# Shaping a minibinder against DnaT

A phenylalanine on a β-strand marks the centre of this binding site on the replication restart protein DnaT. The strand offers backbone hydrogen bonds, and nearby helices add hydrophobic surface. The binder is a 94-residue miniprotein. None of these designs has been made or tested: structures and binding effects alike are computed.

Target sequence: MKILISDNISLELFCKNPIKILEKSNKGIIGVLKNKSPIFYVITPYILKKIFDLECNLLDLDKTKQQISKKFSMHPQWTPDKDFIRQAALWGITLTEEILESELASFISYWQAEGCFFHHIQWQQKLARSLQKSRSISYMSQKKRDITYIPTPDQTVPNGFRGK

Starting binder: SEAERALAEWFLRILEDSKEGLSPEDQEIIDLMIEILRVSGEVVLPAFPEEYGLGEGPARIEDLSPEQKRELLKHMKEFNAAMLRMEEEERRRN

The predicted pose of the binder on its target:
């Protein structure tokens, strides 16, 4: 998530009179610094909500609850959404065929072994990239290089969703 | 204001819901974010260290190393303690 920083202040100075600093920020985003590096940002709920709304509008949130859903580890009963291919296209990944059960099983098996936690949308992004790579190799074996490849979206989801 | 309080309550619910399934260390960081929001009315978002620079935006907790998480927690505690101290001083002036 890109954030417009209203002000940067060292942690030491901020802690000397934090209420005064917050009052002077004019409802912006404050970068709190340690050794000239940001350690955290301080933001009002109002501004953060506006940022969430902009990000949600960009992500096509018919399933808006999924943006708030908890992370989970990969498990055998997981399936992508019915409109997975449409979602992949929004991420710049063109999938011409439905997912095969063998492809899904392979993806699930790999990620079960990894033990990572991601949101459902992040799992779908990983699946789309995995399919693009594996099918691209198969197409190259068959000498079919018609497809102009578009880079996959970054697997990190903007702030607030704990995506990887 | 009333709208600001409603937004704060909304974010409190989001933070509480996000704890499920996380390690105890990650839950502690979120619990402190919740406390800071209750005390100060502000949301704290982690940042990446120097290598990600200003303007890269907030970090996800799970992307931080254990050392980075310890530093984040330490500094968030310093901030929260400062907020609590200032609130106590204002209360005593009444």

Binder residues 43 to 47 run along target I39 to I43. Binder helix 1 covers the target helix around L48 and F52, while helix 3 covers F40, the central phenylalanine, and the stretch from L11 to L22. Each mutant is compared with the template, meaning the best design so far.

## F11M, A47N and I61W

Binder F11, in helix 1, touches target P45, L48, K49 and F52. In the binder's loops, A47 lies against target P38, I39 and Y41, sharing a backbone hydrogen bond with I39, while I61 has no steady partner. Do these changes raise, lower or preserve predicted binding?

They lower it sharply, and the start remains the template. No reliable binding pose emerges. Losing an aromatic ring or crowding the alanine's site could matter, but the three effects cannot be separated.

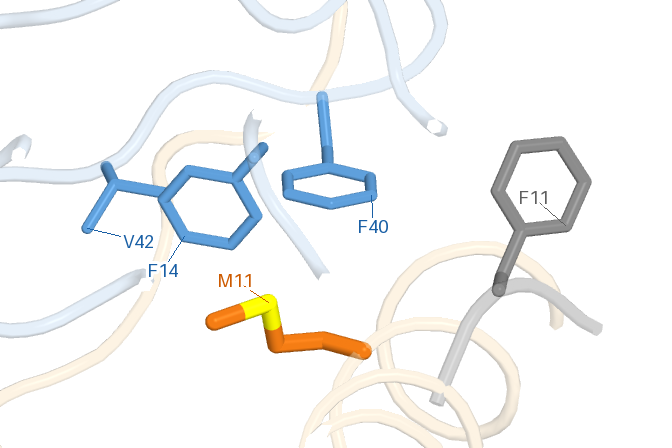
F11M with target F14, F40 and V42, the old binder overlaid on the new pose, showing the old side chain in gray, the new in orange and the target in blue. The close-ups each come from a single predicted structure, whose polar contacts are dashed; the text goes by what most predictions agree on, which may be fewer bonds.

## I61T and E62L

Neither binder loop residue holds a steady contact with DnaT. Does this pair improve modelled binding, or is it a liability?

It is a severe liability and is dropped. The binder cannot be placed with confidence, and the contacts do not explain why.

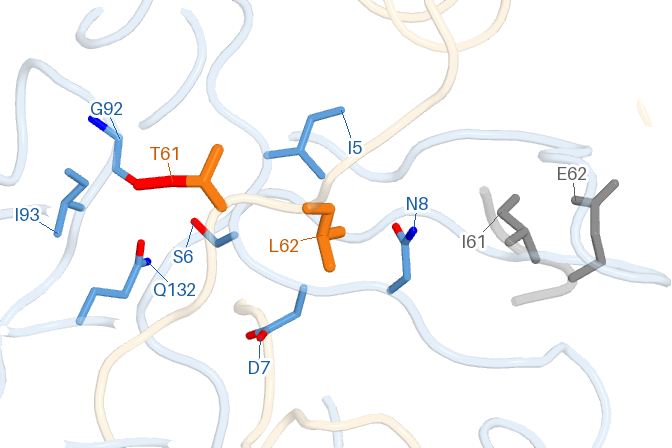
I61T and E62L in overlay, with target I5, S6, D7, N8, G92, I93 and Q132.

## L7I, E42V and L54F

Binder L7, in helix 1, meets target P45, Y46 and K49. Binder loop residue E42 rests on target L22, V42 and T44 and hydrogen-bonds to the T44 backbone, while another, L54, grazes target N8. A quick check on the prediction: gain, loss or wash?

A gain, and this mutant becomes the template. The pose shifts, with I7 against target L48, K49 and F52. Binder V42 keeps target L22 and V42, and F54 has no steady contact. Valine plausibly suits that nonpolar patch better than glutamate, though no change is tested alone.

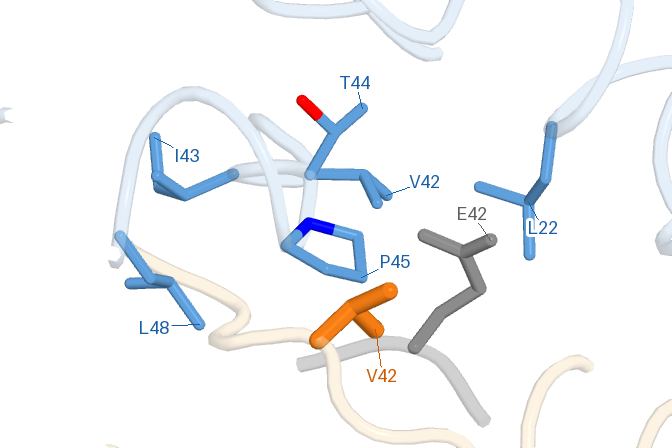
E42V among target L22, V42, I43, T44, P45 and L48.

## L45F

Binder strand residue L45 pairs its backbone with target Y41 and leans on I43. Is phenylalanine expected to raise, lower or preserve binding?

It lowers predicted binding, so leucine stays. F45 keeps both interactions and adds packing against target Y41, but binder A47 loses packing with target I39, as does binder F79 with target V42. The larger ring may disturb the surrounding fit.

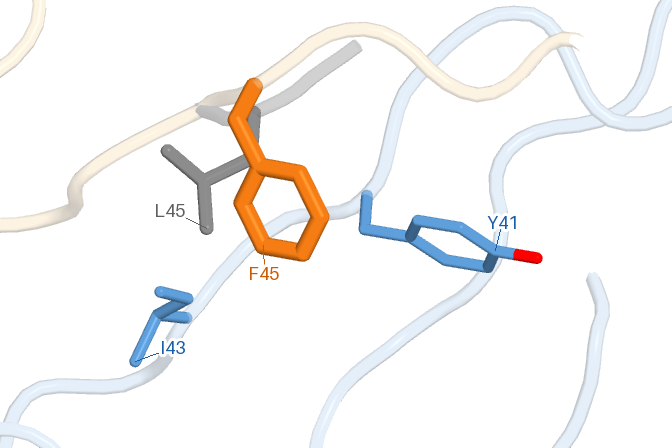
L45F beside target Y41 and I43.

## I7E, F11D and M83L

In binder helix 1, I7 touches target L48, K49 and F52, and F11 touches L48 and I51. Binder M83, in helix 3, covers target P18 and L22. Do these changes improve computed binding, or are they a liability?

Neither: they are roughly neutral, and the template stands. In a shifted pose, both new acids form salt bridges with target R86, and L83 meets target F14 and L22. The new charge pairs may offset lost hydrophobic packing, which does not show that acids suit the original patch.

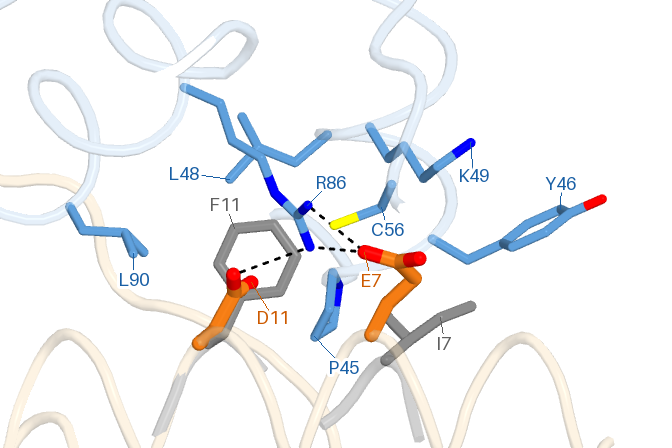
I7E and F11D in overlay, with target P45, Y46, L48, K49, C56, R86 and L90.

## W10F and L45V

Binder W10, in helix 1, lies on target F52 and E55. Binder L45 pairs with target Y41 and touches I43. Is the predicted result a gain, a loss or a wash?

A slight gain, and both changes enter the template. F10 keeps the same partners, while V45 keeps its own and adds packing against target Y41. Valine's preference for strands may help, although either change could be responsible.

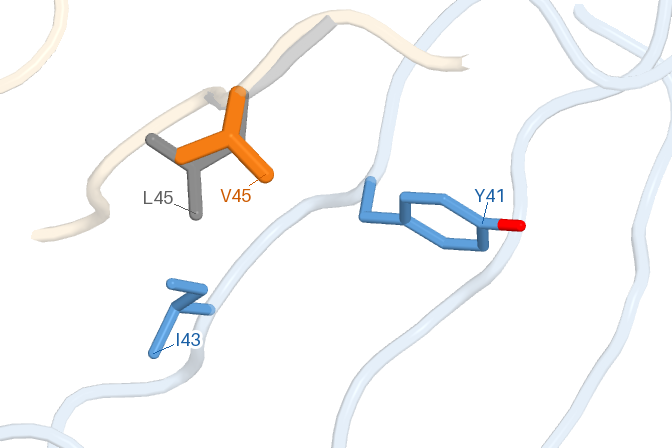
L45V in overlay, beside target Y41 and I43.

## F10Y, Q27H and V43F

Binder F10 touches target F52 and E55, and Q27, in binder helix 2, has no steady partner. Binder strand residue V43 pairs with target I43 and nestles against I43 and L48. Does this mutant raise, lower or preserve modelled binding?

It roughly preserves it and is not carried forward. Y10 keeps the same neighbours, and H27 still has none on the target. F43 retains the backbone bond and target L48, and reaches I147. Keeping an aromatic at 10 and a hydrophobe at 43 probably leaves the essentials intact.

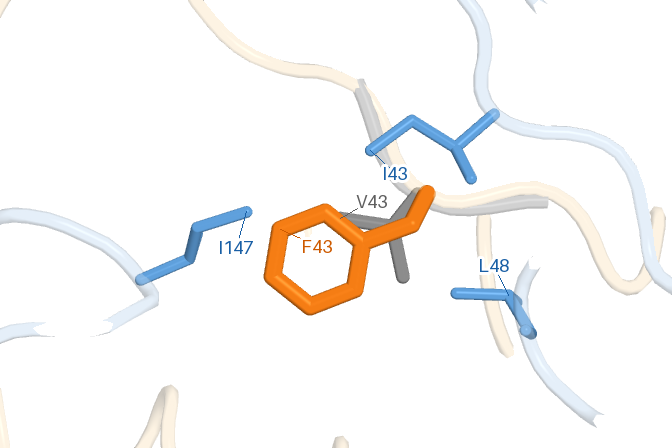
V43F in overlay, with target I43, L48 and I147.

## E56I and G57V

In a binder loop, E56 makes no lasting contact and G57 just brushes target Y41. Are these changes predicted to improve binding, or to be a liability?

They are a liability and are left behind. I56 reaches target I5, I29 and Y41, and V57 meets Q122, but the pose shifts and binder I7 loses target L48 and F52. The loop's new contacts may come at the expense of helix 1.

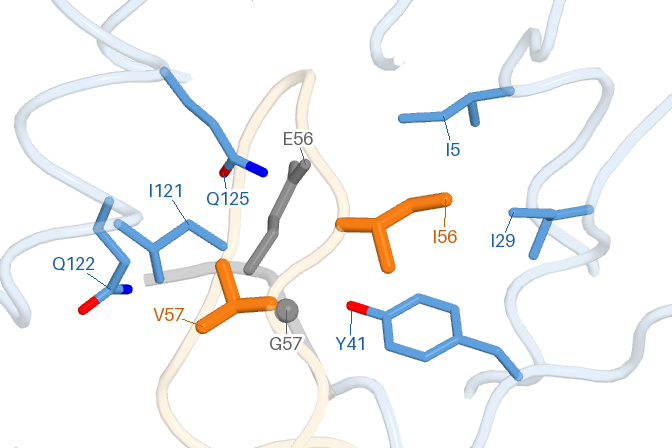
E56I and G57V in overlay, with target I5, I29, Y41, I121, Q122 and Q125.

## V43K

Binder V43 sits in the paired strand, its side chain against target I43 and L48. A quick check on lysine here: computed gain, loss or wash?

A large loss, so valine stays. The prediction settles on no dependable pose. The likely cause is the cost of burying a charge between two hydrophobic side chains.

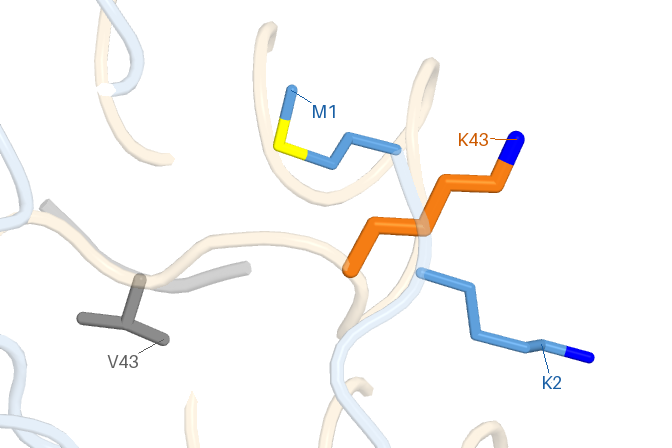
V43K in overlay, with target M1 and K2.

## V43F

The same binder valine, against target I43 and L48, now changes to phenylalanine with nothing else altered. Does that raise, lower or preserve predicted binding?

It leaves it about the same, and the template is unchanged. F43 keeps the backbone bond and both packing partners. Set beside the lysine mutant, this suggests that nonpolar character matters more here than size.

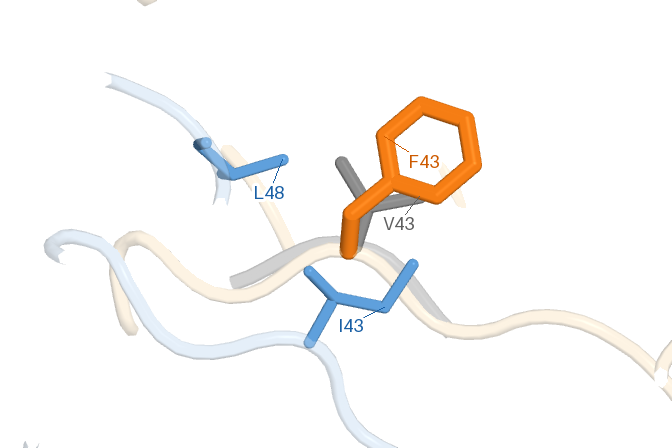
V43F in overlay, beside target I43 and L48.

## L37V, G57N and F79V

Binder L37, in helix 2, skims target L48, and loop residue G57 skims target Y41. Binder F79, in helix 3, sits against target F14, F40 and V42. Does this mutant improve expected binding, or is it a liability?

It is a major liability and is discarded. No trustworthy pose remains. Removing the F79 ring from a hydrophobic cluster is a plausible cause, but the other changes may contribute.

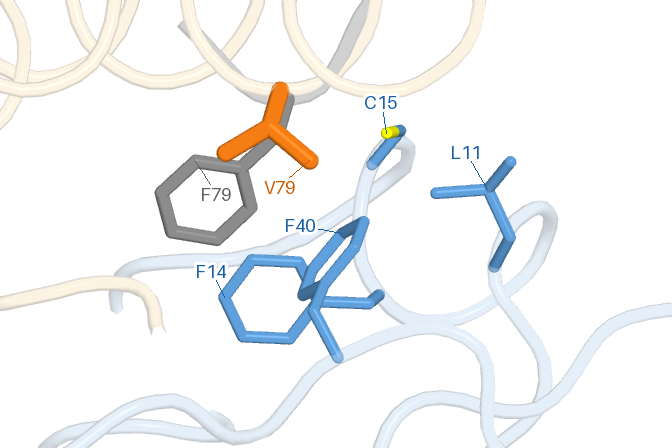
F79V in overlay, with target L11, F14, C15 and F40.

## V42F, G57Y and R85Y

Binder V42 touches target L22 and V42. Binder G57 and helix 3 residue R85 only graze target Y41 and C15, respectively. Are three aromatic rings a predicted gain, loss or wash?

A wash, so the template holds. F42 adds target T44 and P45, Y57 reaches M1 and K2, and Y85 brushes P18. Binder V45, A47 and M83 each lose some packing, which may cancel the additions.

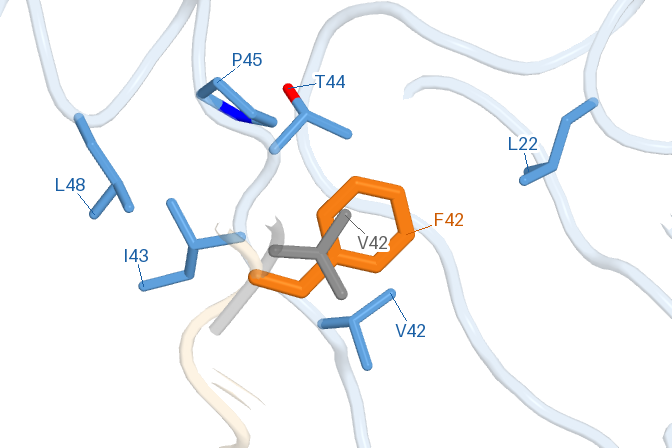
V42F among target L22, V42, I43, T44, P45 and L48.

## I7G, D17L and K74E

In binder helix 1, I7 lies against target L48, K49 and F52, and D17 touches target K70. Binder K74, in helix 3, has no steady partner. Do these changes raise, lower or preserve computed binding?

They lower it greatly and are not kept. G7 scarcely reaches target P45, L17 grazes T94 and T96, and E74 stays unengaged. As the pose shifts, binder F10 loses target F52 and E55. Glycine removes a packing side chain and tends to destabilize helices, making it a likely but unproven cause.

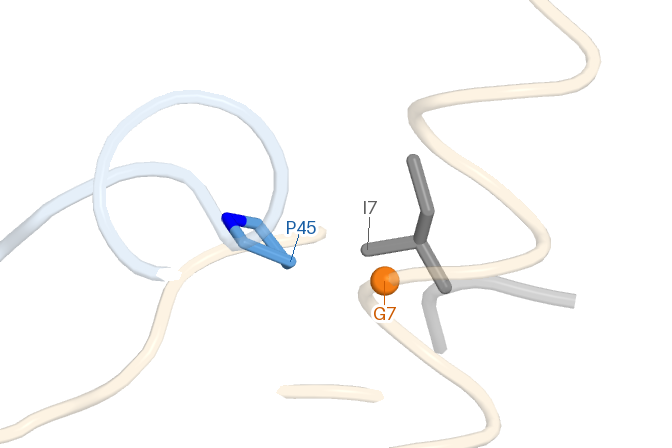
I7G in overlay, with target P45.

## M86A

Binder M86, in helix 3, rests on target P18 and I19. Does alanine improve predicted binding, or is it a liability?

It improves it slightly and joins the template. A86 touches the same residues. A small, helix-favoring side chain may be enough here, without the cost of ordering a flexible methionine.

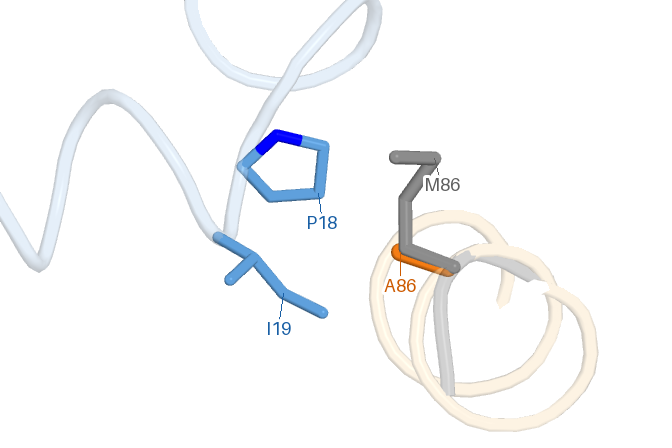
M86A beside target P18 and I19.

## What DnaT wants from a binder

The best design overall carries L7I, W10F, E42V, L45V, L54F and M86A. Its predicted binding ranks far above the start's, with moderate confidence in the modelled interface.

Final binder: SEAERAIAEFFLRILEDSKEGLSPEDQEIIDLMIEILRVSGVVVVPAFPEEYGFGEGPARIEDLSPEQKRELLKHMKEFNAAMLRAEEEERRRN

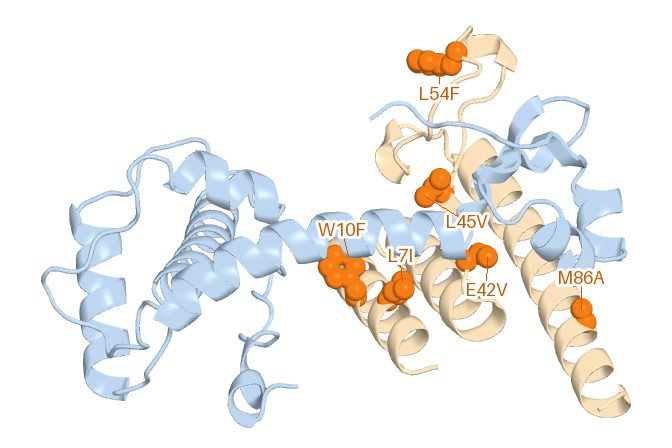
The final complex, with the target in pale blue, the binder in pale orange and side chains that differ from the start as orange spheres.

The predictions favor a binder whose backbone pairs with target I43, Y41 and I39 through positions 43, 45 and 47. Binder position 43 accepts valine or phenylalanine, and position 45 fares better with valine or leucine than with phenylalanine. The best design also has alanine at 47 and valine at 42, the latter facing target L22 and V42.

Around that strand, they favor hydrophobic helix faces. Binder I7, F10 and F11 cover target L48, I51 and F52. Binder V44, L72, M76 and the aromatic F79 surround target F40, while M83 and a small residue at 86 cover target P18, I19 and L22.

The predictions argue against lysine at binder position 43 and, less directly, against glycine at 7 or shrinking F79. Loop changes also call for care: added contacts need not improve modelled binding, and changing residues with no steady contact can still undo it.